# Shaping a minibinder for integration host factor alpha

Integration host factor subunit alpha is one half of a bacterial protein that bends DNA. The site considered here spans its N-terminal helices, several strands and its C-terminal helix, and the 86-residue minibinder meets it with one strand and three helices.

Target sequence: MGALTKAEMAERLYEELGLNKREAKELVELFFEEIRHALEENEQVKLSGFGNFDLRDKRQRPGRNPKTGEEIPITARRVVTFRPGQKLKARVEAYAGTKP

Starting binder: DFEVEMDLDDITDDSLIEMFKEALKFIAKEFKDKIDKENVEKNYEDRKSKRPKKIKPDSPKAIEIIKDILKDMFIEEALKILLELQ

Predicted structure:
Amino acid sequence: MGALTKAEMAERLYEELGLNKREAKELVELFFEEIRHALEENEQVKLSGFGNFDLRDKRQRPGRNPKTGEEIPITARRVVTFRPGQKLKARVEAYAGTKP
Amino acid sequence: DFEVEMDLDDITDDSLIEMFKEALKFIAKEFKDKIDKENVEKNYEDRKSKRPKKIKPDSPKAIEIIKDILKDMFIEEALKILLELQ
């Protein structure tokens, strides 16, 4: 069953690296903190062999409440995108045993 | 090309995990009709049996090993998703 959670990540590190549980939890938190910090600084994050995070600015544009017709602008915002890389796709395919 | 998108203001540790899960679901769907379920189960179990030996956590090399272990967990999640789509 195992879920993809921070707790499961910490447990894996505890089991494989001989860390105590506090150290394992802190390292998982640091991993995500490094990603969040870079994104907050408007920096691309490259996870080698896995994929890339990028940022894009979306401009304010017109919008309307579809029930009332009232104009409600869609506000400008910054978005984060994640694109899985070809190496990740190839690894999943190799483990799944598919034939290209 | 596929990408997962989220407002920067909504980014948390949990939402980053959800972005990874959405990308893994997309990848699994590309291979759904090409899957040999027995092979996926074998490769998932073989991967678990080949886990690396423990190392000390205090070297610069340890950081990269930690990142690799976490990336391996994401690959294993993709395999679980493939099995569930059967």
């Amino acid at each position: 069953m195992g879920a993809l959670t921070k707790a499961e990540m910490a447990e894996r590190l505890y089991e494989e690296l001989g860390l105590n549980k506090r150290e394992a939890k802190e390292l998982v938190e640091l991993f995500f903190e490094e990603i969040r910090h870079a994104l907050e600084e408007n920096e691309q994050v490259k996870l080698s062999g896995f994929g890339n995070f990028d940022l894009r600015d979306k401009r304010q544009r017109p919008g309307r409440n579809p029930k009332t017709g009232e104009e409600i602008p869609i506000t400008a915002r910054r978005v984060v995108t994640f694109r899985p890389g070809q190496k990740l796709k190839a690894r999943v395919e190799a483990y799944a045993g598919t034939k290209p | 090309d596929f990408e997962v998108e989220m407002d920067l203001d909504d980014i948390t540790d949990d939402s980053l995990i959800e972005m990874f899960k959405e990308a893994l679901k997309f990848i699994a769907k590309e291979f759904k009709d090409k899957i040999d379920k027995e092979n996926v189960e074998k490769n998932y179990e073989d991967r678990k049996s080949k886990r690396p030996k423990k190392i000390k956590p205090d070297s610069p090399k340890a950081i990269e090993i930690i990142k690799d272990i976490l990336k391996d967990m994401f690959i294993e999640e993709a395999l679980k998703i493939l099995l569930e789509l059967q």

Every structure and outcome here is a computer prediction based on a modelled interface, not a measurement. Each mutant is built on the reference, the best design so far, and its substitutions carry forward only if it becomes the new reference. Residues belong to the binder unless marked as the target's.

## Helix 1 and the middle of helix 3

The first mutant combines D13S and A78K, and predicted affinity falls sharply. D13 in helix 1 forms salt bridges with target K6 and R36, while A78 in helix 3 sits against target V92. Lost charge pairing or a crowded lysine could be responsible, but the mutant has no reliable pose to inspect.

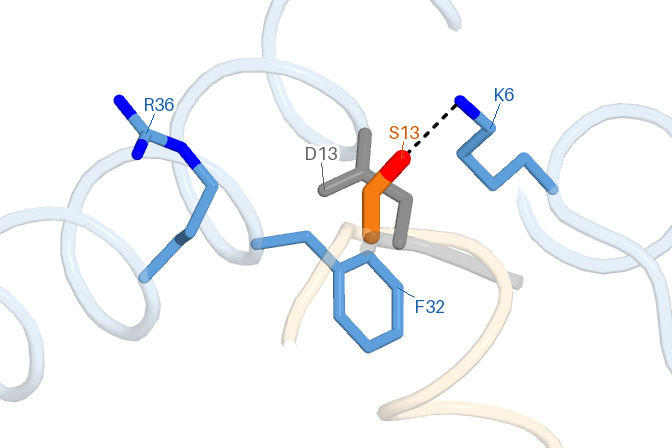
D13S beside target K6, F32 and R36, with the old side chain gray, the new one orange and target residues blue. In every panel, a dashed line is a polar contact in that particular model; the discussion ignores those that don't recur across predictions.

F31D with D72E leaves predicted affinity about level. Position 31 in helix 1 loses target V92 and brings a negative charge near target E93, while the longer acid at 72 keeps the salt bridge to target R91. The contacts don't explain why this is tolerated.

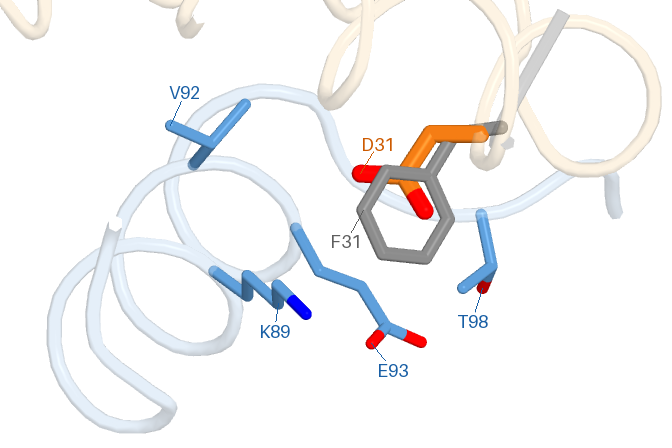
F31D near target K89, V92 and E93.

With F31Y and L70W, the modelled interface improves, making this the new reference. Y31 trades target V92 for target A96. In helix 3, W70 retains target M9, L13 and F31, reaches target V28 and hydrogen-bonds to the target M9 backbone. Tryptophan's broad ring and NH donor plausibly suit this pocket, though neither substitution is tested alone.

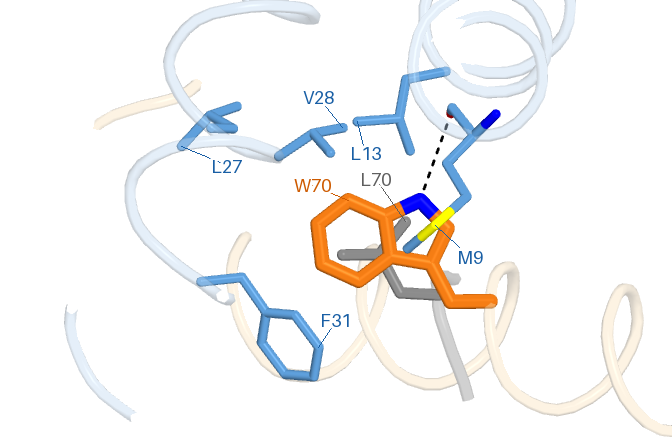
L70W among target M9, L13, V28 and F31.

M6Q plus F74L is expected to hurt. Strand position 6 keeps its backbone hydrogen bond to target V80. L74 still meets target L4 and F50 but loses target M9, suggesting that leucine underfills the ring's space, although the more polar Q6 may also contribute.

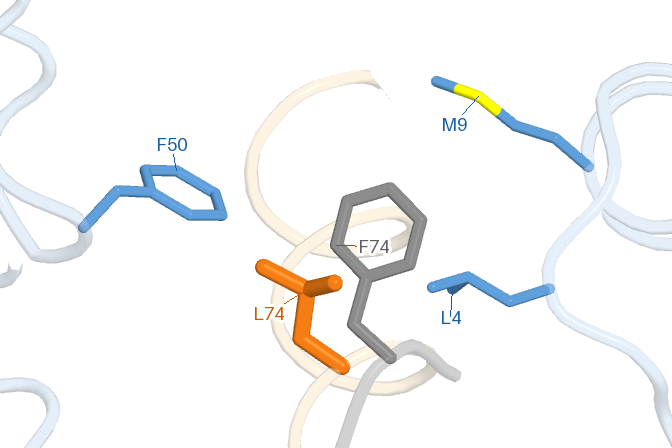
F74L beside target L4, M9 and F50.

Pairing T12L with K34A is predicted to diminish binding greatly. Loop position 12 only grazes target R36 either way, and A34, at the end of helix 1, settles against target T98. Elsewhere, E5 loses target V79 and I65 loses target L17, but so large a drop has no clear local cause.

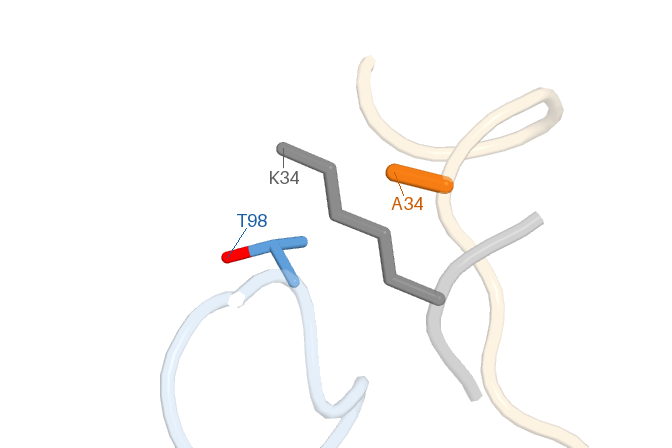
K34A next to target T98.

## Around target F50 and its neighbours

Predicted affinity plunges with F20L and F74E, and the binder can no longer be placed confidently. In the reference, F20 of helix 1 nestles among target L47, F50, F53 and F82, and F74 also touches target F50. Shrinking one ring and swapping the other for a charge probably disrupts this shared hydrophobic core.

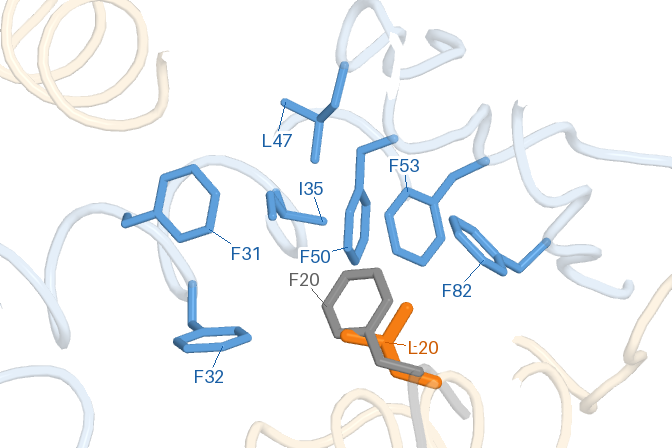
F20L among target L47, F50, F53 and F82.

When I17T accompanies F74E, the modelled interface deteriorates severely, again leaving no trustworthy pose. I17 normally lies against target L4, T5 and F32, and threonine offers less nonpolar surface. Burying glutamate is the common suspect in both mutants, though its effect is never isolated.

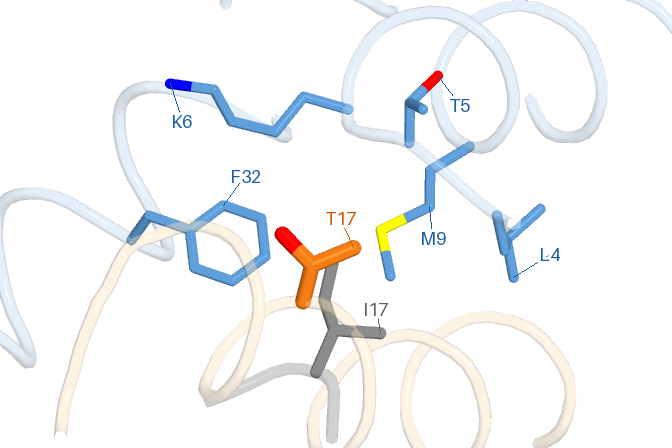
I17T beside target L4, T5 and F32.

P52G with I75F makes little difference to predicted binding. Loop position 52 remains marginal. In helix 3, F75 keeps target R91 and Y95 while exchanging target L88 and V92 for target F50, apparently an even trade of hydrophobic surfaces.

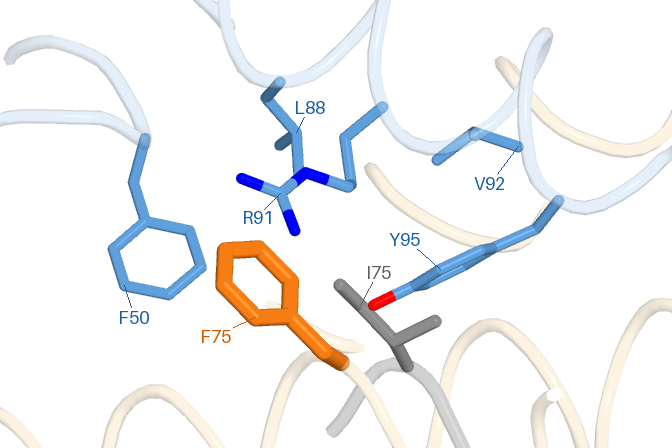
I75F among target F50, L88, R91, V92 and Y95.

## The loop before helix 3 and the target's terminal helices

K53I and I55A together are expected to reduce affinity. Position 53 hardly engages the target, but I55 rests on target L17 and shares a backbone hydrogen bond with it. A55 keeps neither interaction, so the larger side chain may help seat the loop.

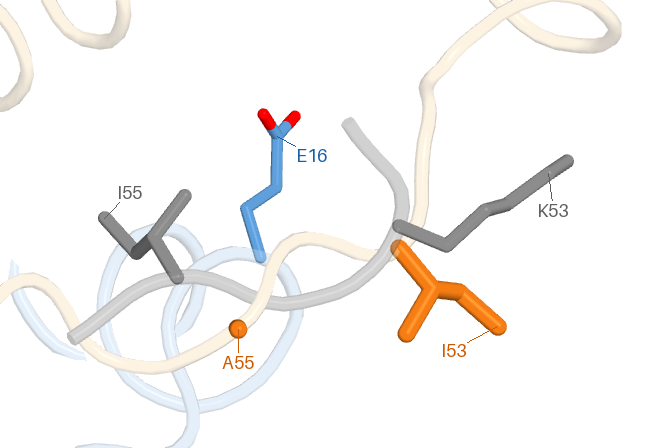
I55A and K53I near target E16, with the old binder laid onto the new pose.

I75S with K80N sends predicted affinity steeply down, and no dependable pose emerges. K80 only brushes target G2, whereas I75 fits among target L88, R91, V92 and Y95. A small polar serine in that space is the likelier cause, consistent with bulky phenylalanine being tolerated.

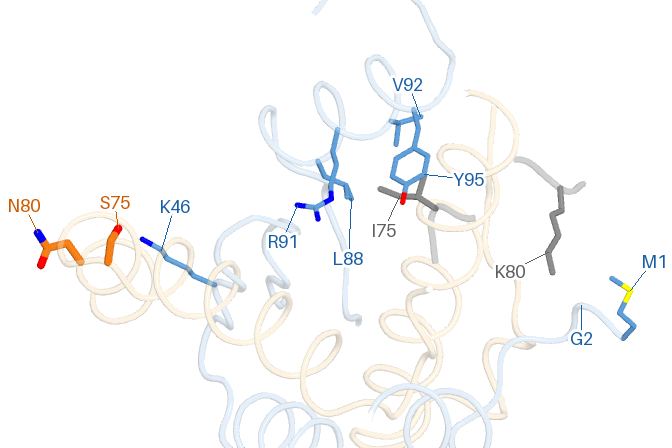
I75S and K80N laid onto the earlier design's pose, near target G2, L88, R91, V92 and Y95.

Combining I27W and Y31R is expected to hurt badly. In helix 1, W27 gives up target P84 for target E93, while R31 gains a salt bridge to that glutamate but loses target A96. Tryptophan may be too bulky here, and the new charge pair does not rescue the mutant.

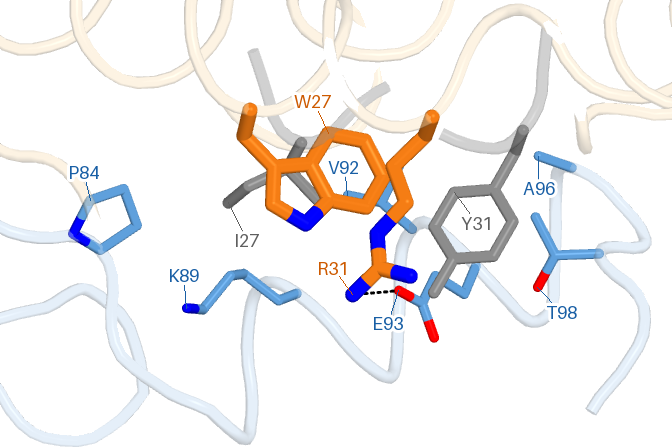
I27W and Y31R beside target P84, K89, V92, E93 and A96.

With K53D and F74Y, the modelled interface deteriorates markedly. Y74 loses target M9, as leucine did, perhaps because its hydroxyl fits poorly in a nonpolar pocket. D53 puts an acid near target E16, and both I55 and I65 lose their packing against target L17.

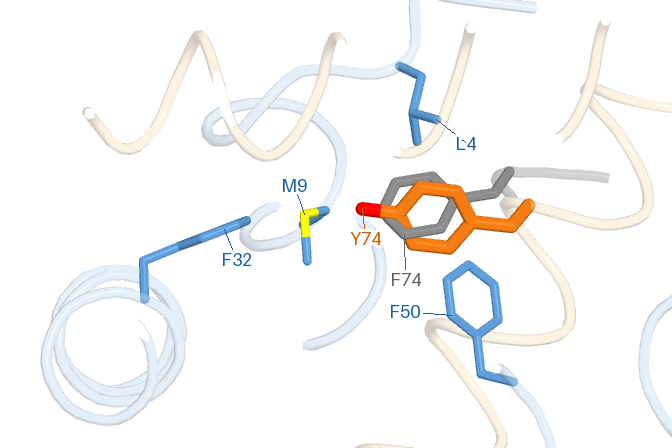
F74Y among target L4, M9, F32 and F50.

F2V plus K71A is predicted to boost binding, and becomes the reference. V2 rests on target P84. A71 keeps target F50 while removing a positive charge beside target R91, and E64 gains a hydrogen bond to target S48. Relief of repulsion is a plausible reason, though V2 may share the credit.

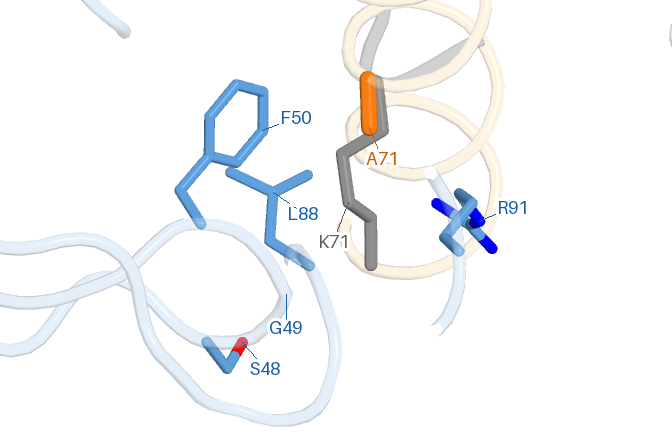
K71A near target S48, G49, F50 and R91.

## The two ends of helix 1

Predicted affinity holds roughly steady with D13T and I27L. L27 keeps the same partners as isoleucine. T13 gives up the salt bridges to target K6 and R36 but hydrogen-bonds to that lysine, which also pairs with binder D14, possibly compensating.

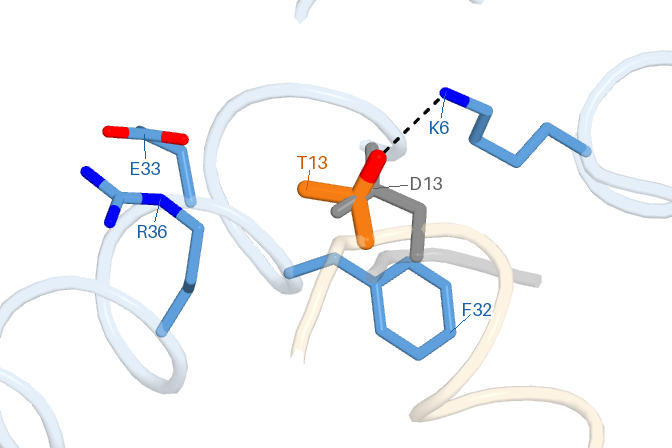
D13T beside target K6, F32, E33 and R36.

Y31R with D68E is expected to reduce affinity. R31 pairs with target E93 at the expense of packing against target V92 and A96. In helix 3, E68 touches target R91 but lacks aspartate's salt bridge, a reminder that equal charge need not mean equal geometry.

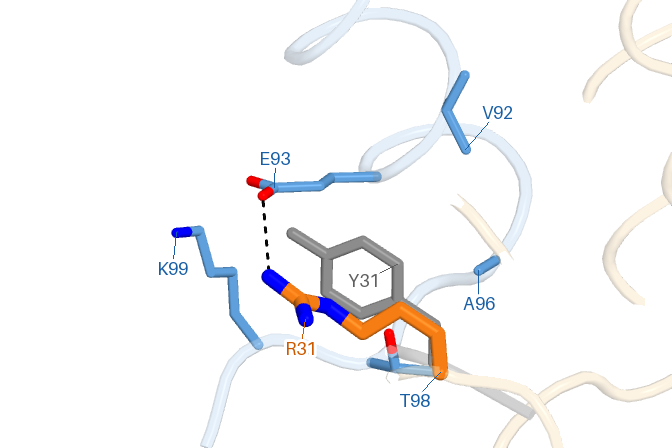
Y31R near target V92, E93 and A96.

For A28H and K54D, predicted affinity falls. H28 makes firmer contact with target V92, but D54 has no stable partner, and neighbouring I55 loses both its packing and its backbone bond with target L17. A loosened loop may outweigh the gain, and Y31 also loses target A96.

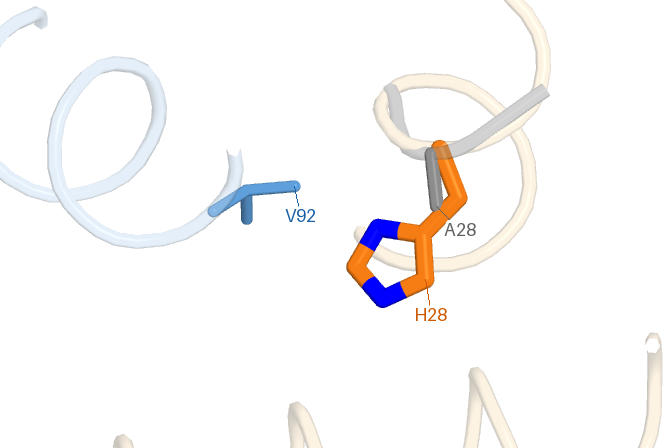
A28H next to target V92.

## The ends of helix 3 and the target's second helix

I66L together with E76I is expected to enhance affinity, and the pair joins the reference. L66 preserves contact with target L13 and L27. Where E76 merely skimmed target R12, I76 lies against target Y95. Covering that ring with a nonpolar side chain may be the benefit, although leucine could also fit better.

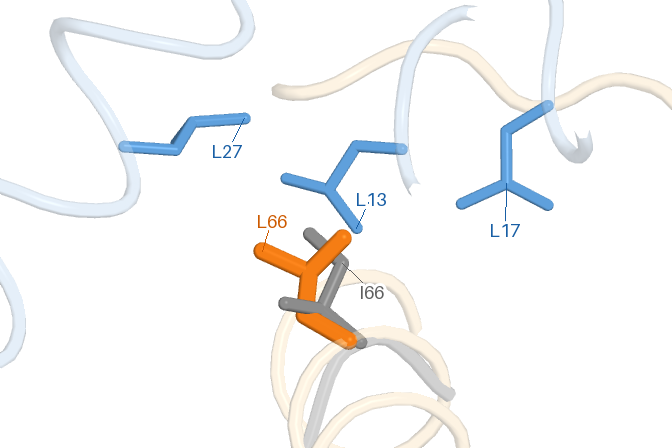
I66L beside target L13, L17 and L27.

The modelled interface deteriorates with L16Y and Y31R. Y16 keeps target F32, I35 and F53 and reaches target L39, but L8 loses that same residue, which suggests crowding. R31 hydrogen-bonds to the target G97 backbone while leaving target V92, so either substitution could carry the cost.

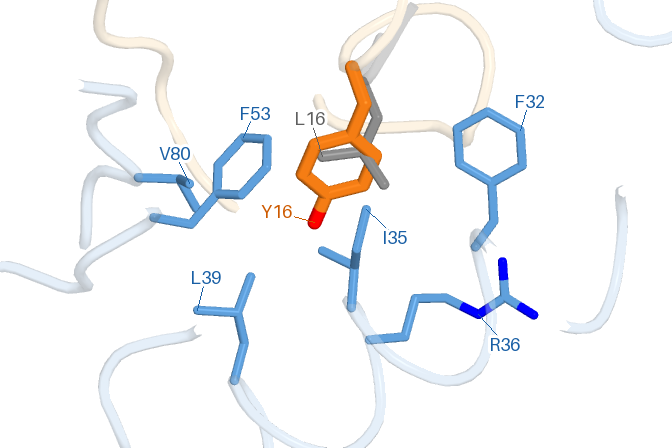
L16Y among target F32, I35, L39 and F53.

P57K with D68E is predicted to diminish binding. Loop position 57 exchanges packing against target L19 for a salt bridge with target E23, and E68 again forfeits the bridge to target R91. Losing proline's rigidity may add to the penalty.

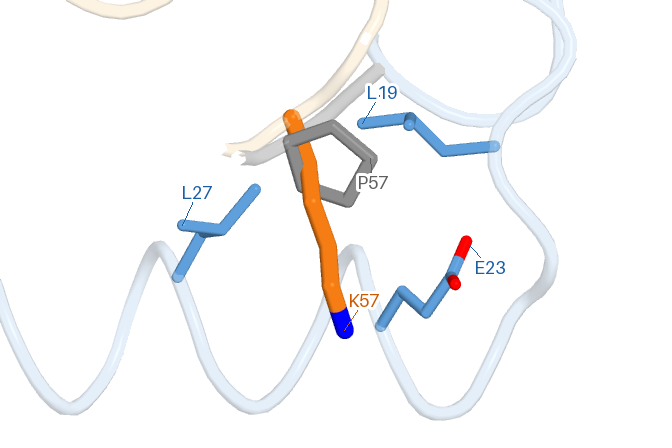
P57K near target L19, E23 and L27.

## The interface as a whole

The best design carries F2V, F31Y, I66L, L70W, K71A and E76I. Its modelled interface is confidently predicted and far better than the starting one.

Final binder: DVEVEMDLDDITDDSLIEMFKEALKFIAKEYKDKIDKENVEKNYEDRKSKRPKKIKPDSPKAIEILKDIWADMFIIEALKILLELQ

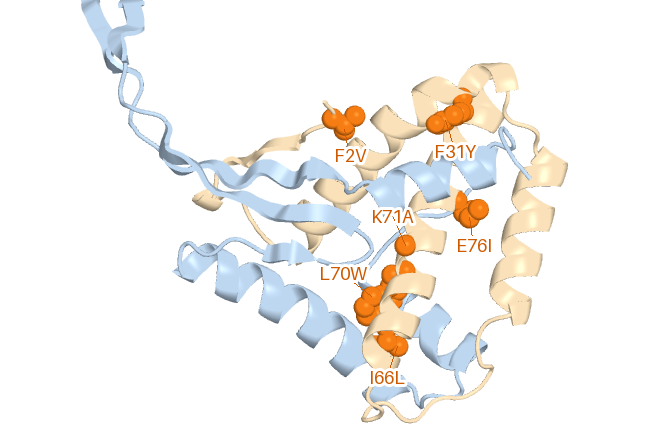
The final complex, with the target pale blue, the binder pale orange and side chains that differ from the start as orange spheres.

The predictions favor a binder that pairs its strand with the backbone of target R78, V80 and F82 and fills the adjoining hydrophobic surface closely. That means phenylalanines at 20 and 74 around target F50, tryptophan at 70 beside target M9, and aliphatic residues at 16, 17 and 66. Along the target's C-terminal helix, they favor isoleucine or leucine at 27, tyrosine at 31 and sizeable nonpolar side chains at 75 and 76.

Near target R91, the preferred arrangement is aspartate at 68, an acid at 72 and a small neutral residue at 71. In the loop, I55 and P57 cover target L17 and L19.

Because substitutions come in pairs, individual warnings are inferences. The predictions lean against replacing F74, shrinking F20 or I55, putting polar groups in the core, enlarging 16 or 27, and placing arginine at 31. A new salt bridge gained at the cost of hydrophobic packing is not expected to help here.